# Designing a minibinder against the strand and helix of a thioredoxin family protein

A leucine sits in a loop just past one of the target's strands, close to a helix that offers an isoleucine and a glutamate. This is the site, on a thioredoxin family protein from a Flavobacteriales bacterium, that our 89-residue minibinder covers. All structures and binding effects here are computed, and none is measured.

Target: MFTKKNYISLFIIFLLSYNSYSQKEGWLTGFPDVFEKSIKENKPIMANFTGSDWCGWCIRLDKAVFQTEEFKKWAKENVILLELDFPRRKKLEPNLEATNNELQNIFQVRGFPTVWIFSVTKTEDDKFSINANLSNPFQKMGYMGSAKDFISKADYIIEKMNEIY

Starting binder: MSEVVDPSGIRLQVRRQRIPYEGEERIMIVVRIPNFNSDEIAVSIPFIFEENAEEEIEKILEYVRELLGSERLVELLRGLLEEELERVR

This is the structural model for those sequences.
Amino acid sequence: MFTKKNYISLFIIFLLSYNSYSQKEGWLTGFPDVFEKSIKENKPIMANFTGSDWCGWCIRLDKAVFQTEEFKKWAKENVILLELDFPRRKKLEPNLEATNNELQNIFQVRGFPTVWIFSVTKTEDDKFSINANLSNPFQKMGYMGSAKDFISKADYIIEKMNEIY
Amino acid sequence: MSEVVDPSGIRLQVRRQRIPYEGEERIMIVVRIPNFNSDEIAVSIPFIFEENAEEEIEKILEYVRELLGSERLVELLRGLLEEELERVR
């Protein structure tokens, strides 16, 4: 015979488990899973360098582009989404923070929001290789207030990447 | 293609890569960074220039200087790129 207290206890435990497993819908964090998925699906990575709890322009970009149905539909078909967050009011898990910092250093990101589109291949010794033109960073995007314009620019970048890589 | 290994574990390679539709060769700079997320990662950077080769060399060296972490590696990369330029001139 089940009591109301028994169901409440199970419900609370379930909710606590969900809170520890939260991730922004459609966006990956951490490595190397994002690289493996990019290769498996043959899709470039769109990496958003962001400050989720302090960066006003990052929040505006999210609302104007990433939260639109037009962008979500396009992204599902065209890219692997990678969130690289640099929060000021919370601590990331140490390994996640370290890998976010390492990618920030590789791409020399100095301002937020910054979006990079890049491809990943495997080397002959089975390591990941990031394809990025660091000296002429055509693969980089900043703030844009229109999902249509953002997608159009991203499509152009991907087309140009296919001509280079 | 040349590969240079530094005591830090960073490896540099300069490769030529044929562009399929144009038949031209492109120079690729490959920087292998140890201990990225407990493993090694490569960064492959095309060396794209047509008229200002010396300026493009200095530009890419500036971009990778912090990544390489030593002036020895920066100077080794400079030499490799200059050597590739001499081969095409």

At the start, the binder's fourth strand pairs with the backbone of target F128, I130 and A132. The loop before it lies against target E102 and I106, and the binder's helix reaches target L134. Each step edits the best design so far, called the reference.

## The loop and the paired strand

Computationally, the binder carrying N35→G compares favorably with the starting design. This loop asparagine only grazes target E102, and glycine makes no lasting contact. Binder N37 trades a backbone hydrogen bond to target E102 for a bond to target T99, while binder Y63 gains one to the backbone of target I106. Glycine's flexibility may let the loop settle differently. The edit is kept.

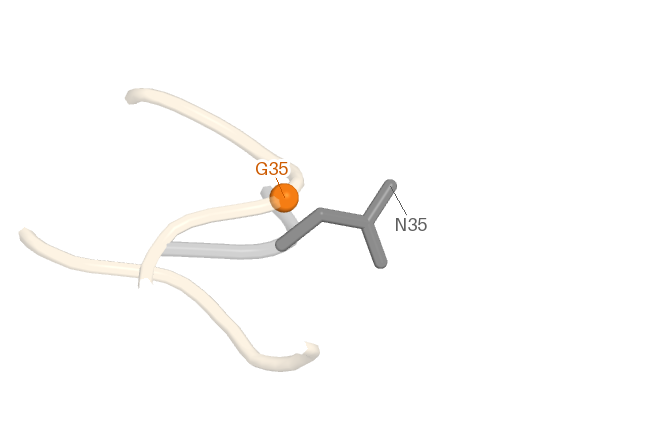
N35→G, with no target residue near enough to draw; close-ups show old side chains in gray, new ones in orange and target residues in blue. Dashes in these pictures mark polar contacts in a single prediction; the discussion ignores those that don't recur across predictions.

All told, the variant with D39→W in the loop and K59→R in the helix is predicted to bind much more weakly. In the reference, D39 forms a salt bridge with target K127, and K59 rests on target S135. The variant cannot be placed reliably, so its contacts are unknown. Tryptophan's bulk is a suspect, but either edit could be responsible, and both are dropped.

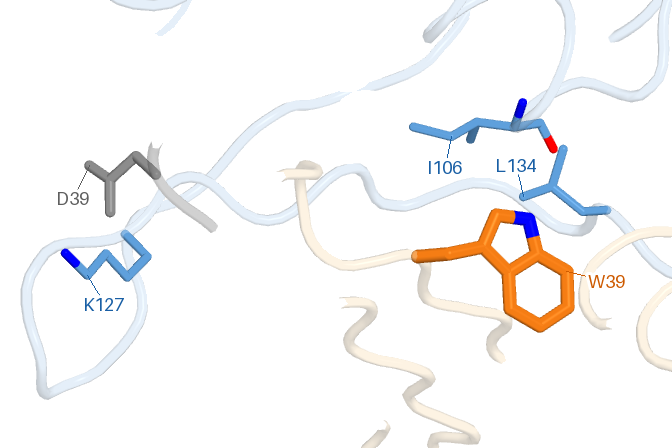
D39→W laid onto the earlier pose, with target I106, K127 and L134.

Following D39→E, E40→D, P46→N and L67→I, predicted binding is again far weaker. Beforehand, loop residues D39 and E40 sit by target K127 and the like-charged D125, respectively. Strand residue P46 lies against target N133, I164 and Y165, and helix residue L67 skims target I106. No trustworthy pose emerges. Losing proline's rigid, nonpolar ring might matter, though this step cannot isolate it. The reference stands.

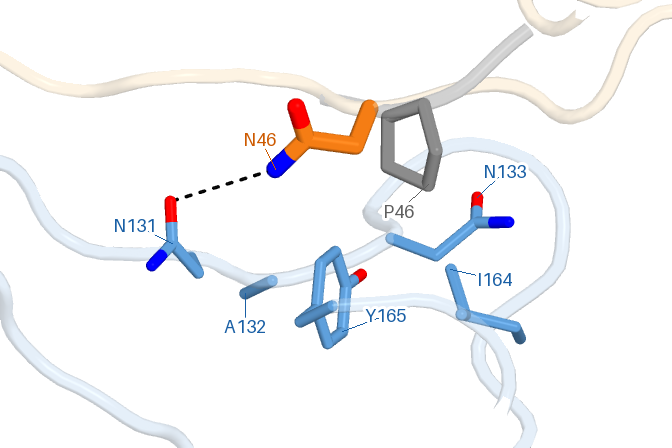
P46→N with target N131, A132, N133, I164 and Y165.

In the next step, the binder carrying Q17→R and S44→N is computed to bind better than the reference. Position 17, on the second strand, merely shifts its light touch from target Y165 to N131. On the paired strand, N44 retains serine's backbone pairing and hydrogen bond to target S129, and its longer amide also bonds to target N131. Binder R15 gains a salt bridge with target E124, and binder N37 regains its bond to target E102. The amide plausibly helps, but both edits share the credit and carry forward.

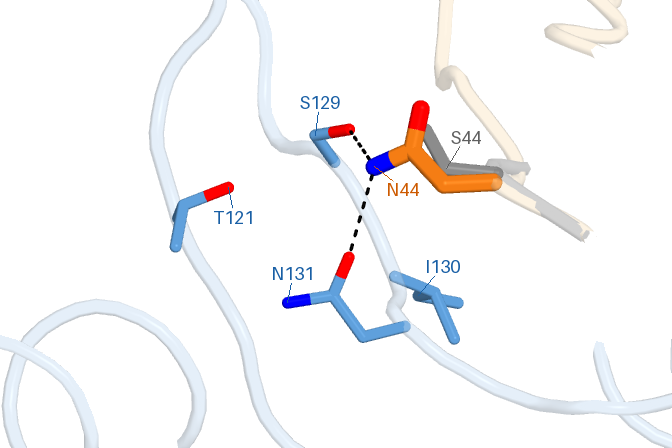
S44→N with target T121, S129, I130 and N131.

The I45→V variant is predicted to bind much more weakly. On the paired strand, isoleucine loosely touches target A132 through S135, whereas the smaller valine settles against target L134. Binder V43 shifts from target L134 to I106 and I130, and the bonds just gained by binder R15 and N37 vanish. Those changes don't readily explain so large a drop. I45 stays.

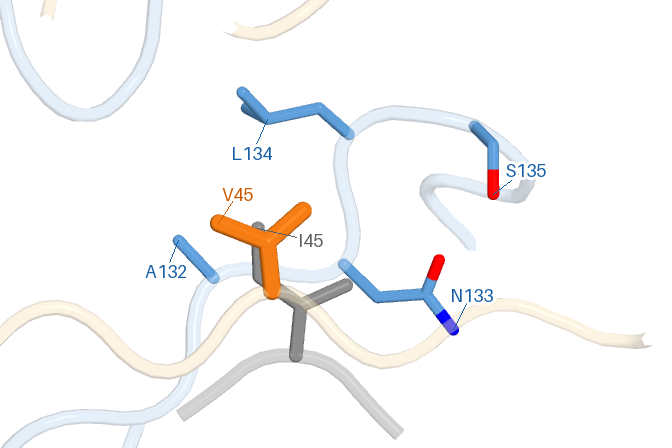
I45→V with target A132, N133, L134 and S135.

With R32→K, N37→K, I45→F and E56→Q, modelled binding falls sharply. On the third strand, K32 loses arginine's contact with target T123 and salt bridge to D125. In the loop, K37 still reaches target F31 and T99 but gives up the backbone bond to E102. F45 leans on target L134, and helix residue Q56 loses glutamate's hydrogen bond to target S135. The lost polar contacts or the larger ring could each contribute. None is kept.

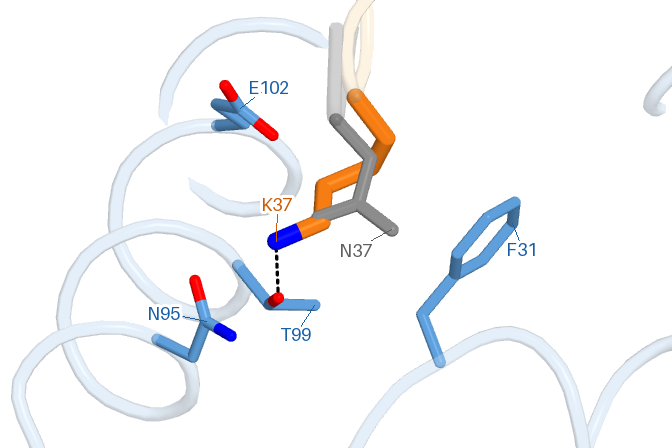
N37→K with target F31, N95, T99 and E102.

Computationally, the binder carrying M28→L, P34→S, N37→G and D39→N outperforms the reference. On the third strand, position 28 moves from target Y165 to I164, a natural partner for leucine, while position 34 has no steady contact before or after. G37 gives up asparagine's contacts with target F31, T99 and E102, only brushing the last, but binder S38 gains a backbone bond to that glutamate. N39 replaces the salt bridge to target K127 with a hydrogen bond.

Elsewhere, binder Y21 reaches target I164, binder R32 swaps target D125 for S129, and binder R15 loses its salt bridge. Those charge pairs thus seem dispensable here, and a more flexible loop may help. All four edits enter the reference together.

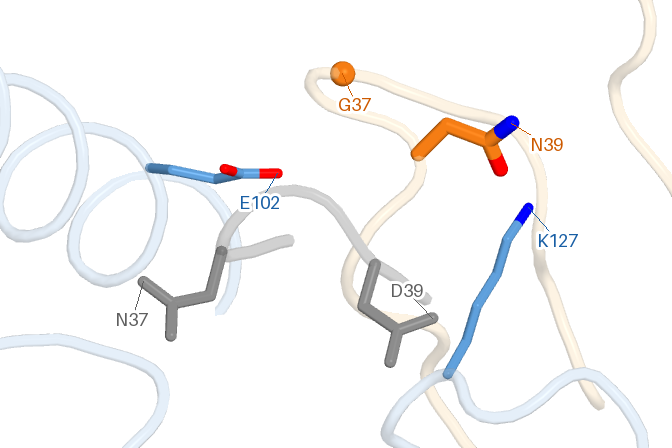
N37→G and D39→N with target E102 and K127, the old binder laid onto the new pose.

## Where the strand and helix meet the target

The variant with N44→L and E66→Y is expected to bind far more weakly. Strand residue N44 hydrogen-bonds to target N131, and helix residue E66 lies against target Q108 while pairing with R110. The variant's placement is too uncertain to read. Leucine cannot make the side-chain bond and tyrosine lacks the charge, so either loss might matter. Both edits are discarded.

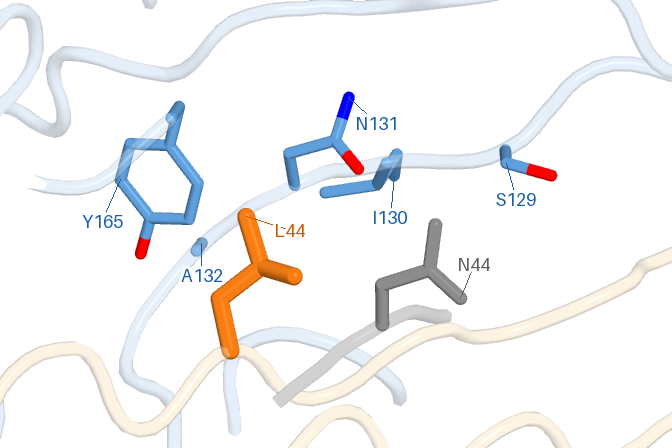
N44→L laid onto the earlier pose, with target S129, I130, N131, A132 and Y165.

Following I45→T and L67→E, the binder's predicted affinity is much lower. T45 keeps isoleucine's contact with target L134 and adds hydrogen bonds to the backbone of target A132 and L134. E67 leaves target I106, where leucine rested, to bond with target Q108 and R110. Binder N39 also loses its bond to target K127. The new polar contacts may not repay the loss of nonpolar packing and the cost of shedding water. The reference is unchanged.

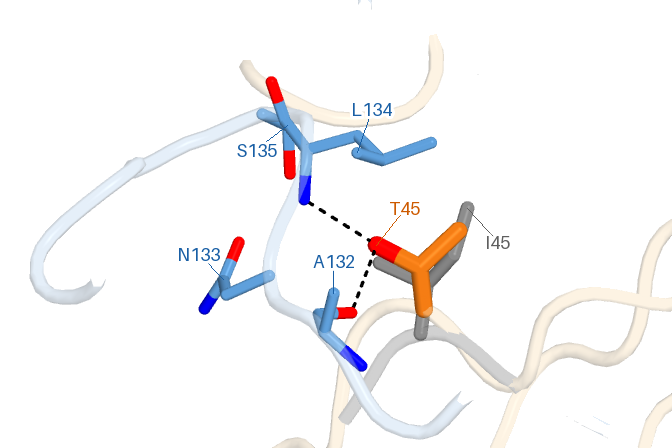
I45→T with target A132, N133, L134 and S135.

## The rim and the target's helix

The binder carrying E22→M is computed to bind comparably to the reference. This loop glutamate only brushes target E163, and methionine makes no stable contact. Removing a like charge brings no evident benefit, probably because the position is peripheral. E22 remains.

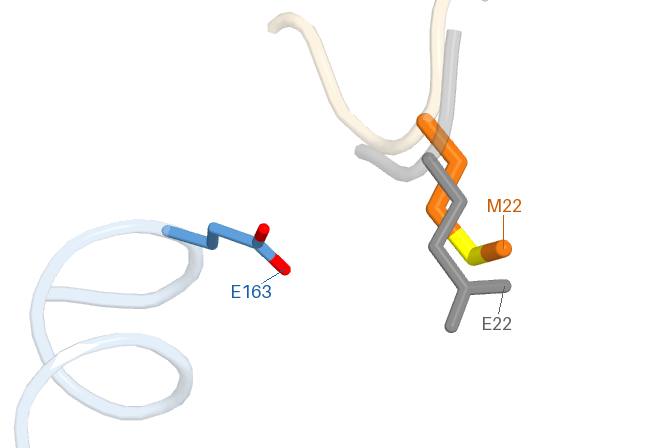
E22→M with target E163.

All told, the S38→A variant binds about the same in the prediction. Loop residue S38 bonds to target E102 through both backbone and side chain, while alanine hardly reaches it. Binder N39 leaves target K127 and takes over those bonds, which may compensate, although binder E40 loses its backbone pairing with target F128. The reference keeps serine.

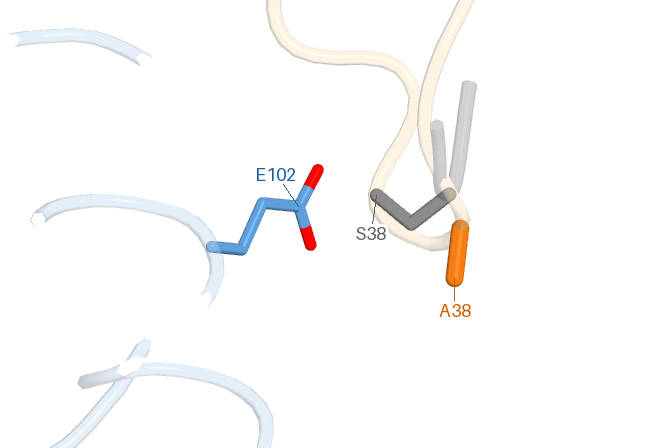
S38→A with target E102.

After I19→Y and Y63→M, predicted binding is weaker. On the second strand, Y19 presses on target I164, which isoleucine only skimmed, while binder Y21 loses that contact. In the helix, M63 preserves tyrosine's contacts with target Q108 and L134 but has no hydroxyl to bond to the backbone of target I106. That lost bond is one plausible cause, and neither edit is retained.

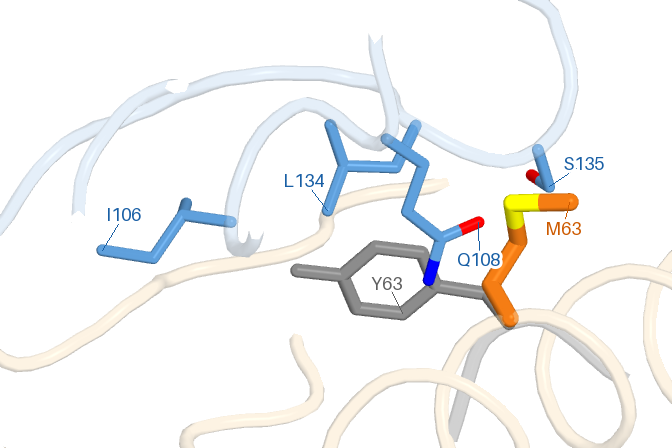
Y63→M with target I106, Q108, L134 and S135.

Computationally, the binder carrying F36→L compares unfavorably with the reference. The loop phenylalanine rests on target I106, whereas leucine only grazes target I106 and E102. Binder N39 and E40 also lose hold of target K127 and F31, respectively. The larger ring probably fills this spot better and steadies the loop, so F36 stays.

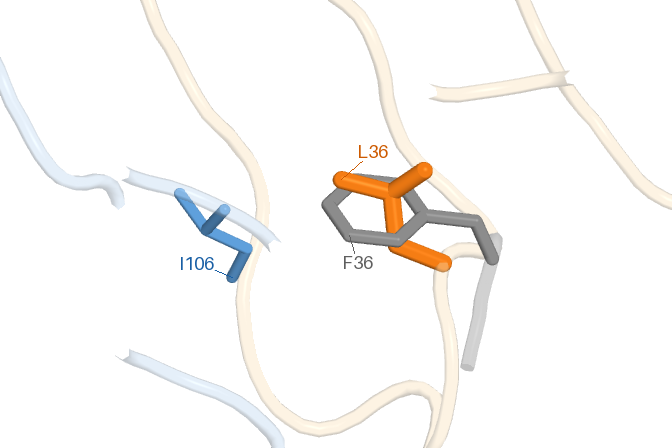
F36→L with target I106.

The variant with N39→F and L67→N is predicted to bind more weakly. F39 trades the hydrogen bond to target K127 for contacts with target F31, A98, T99 and E102. N67 loses leucine's packing against target I106, and its helix neighbors Y63 and E66 loosen their hold on target Q108. The ring's new contacts may fail to offset a less secure helix, though the edits are not separated. Both are dropped.

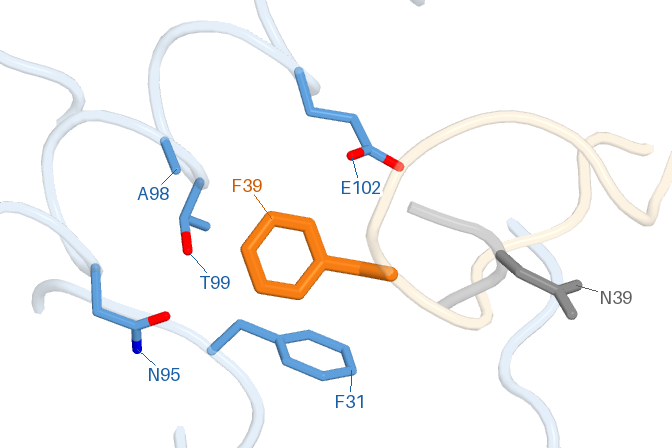
N39→F with target F31, N95, A98, T99 and E102, the old binder laid onto the new pose.

Following L28→F, S38→Y, K59→Q and Y63→R, modelled binding is far weaker. F28 still meets target I164, Y38 loses serine's bonds to target E102, and Q59 loses lysine's faint touch on target S135 and N136. R63 bonds to the backbone of target L134 but abandons tyrosine's packing there and its contacts with target I106 and Q108. Since alanine is tolerated at 38, tyrosine's bulk there or the loss of Y63 seem likelier causes than the missing serine. The reference holds.

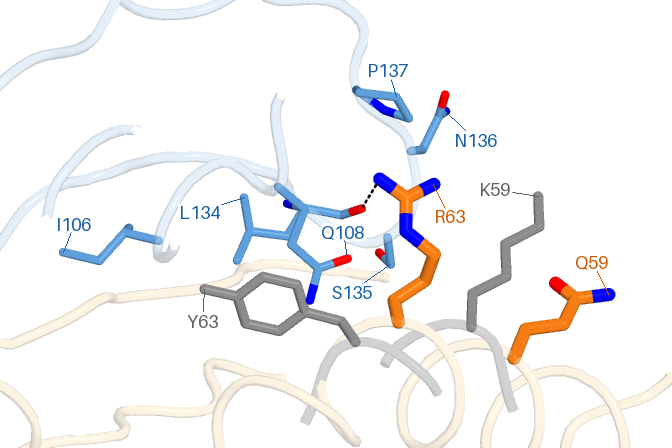
Y63→R and K59→Q with target I106, Q108, L134, S135, N136 and P137.

## What this target wants from a binder

The best design carries Q17→R, M28→L, P34→S, N35→G, N37→G, D39→N and S44→N. It is predicted to bind far better than the start, with a confidently modelled interface.

Final binder: MSEVVDPSGIRLQVRRRRIPYEGEERILIVVRISGFGSNEIAVNIPFIFEENAEEEIEKILEYVRELLGSERLVELLRGLLEEELERVR

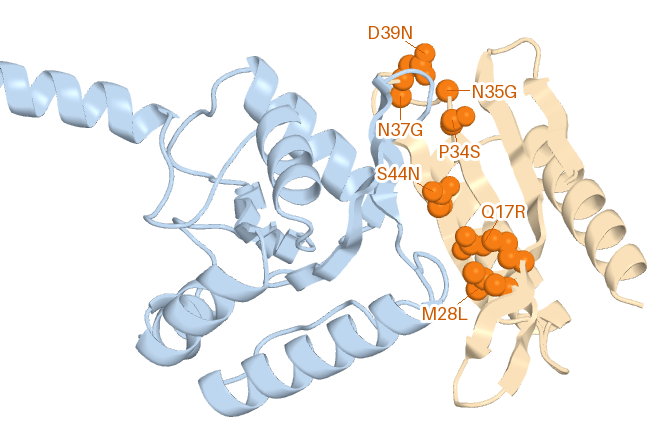
The final complex, with the target pale blue, the binder pale orange and side chains that differ from the start as orange spheres.

The predictions favor backbone pairing from binder positions 40, 42 and 44 to target F128, I130 and A132, with a polar side chain at 44 that reaches target N131. Around it they favor nonpolar packing: binder I41, F36 and L67 on target I106, binder V43 and I45 on target L134, and binder Y21, L28 and P46 on target I164. Binder Y63 supplies both a ring for target L134 and a hydroxyl for the backbone of target I106, while binder E66 pairs with target R110.

In the loop, they favor glycine at 35, tolerate serine or alanine at 38, and accept G37 and N39 as part of a combined change. Avoid shrinking F36 or I45, the clearest single-edit losses. Polar residues at 45 or 67, aromatic rings at 39 and replacements for Y63 also accompany weaker predicted binding, though only alongside other edits.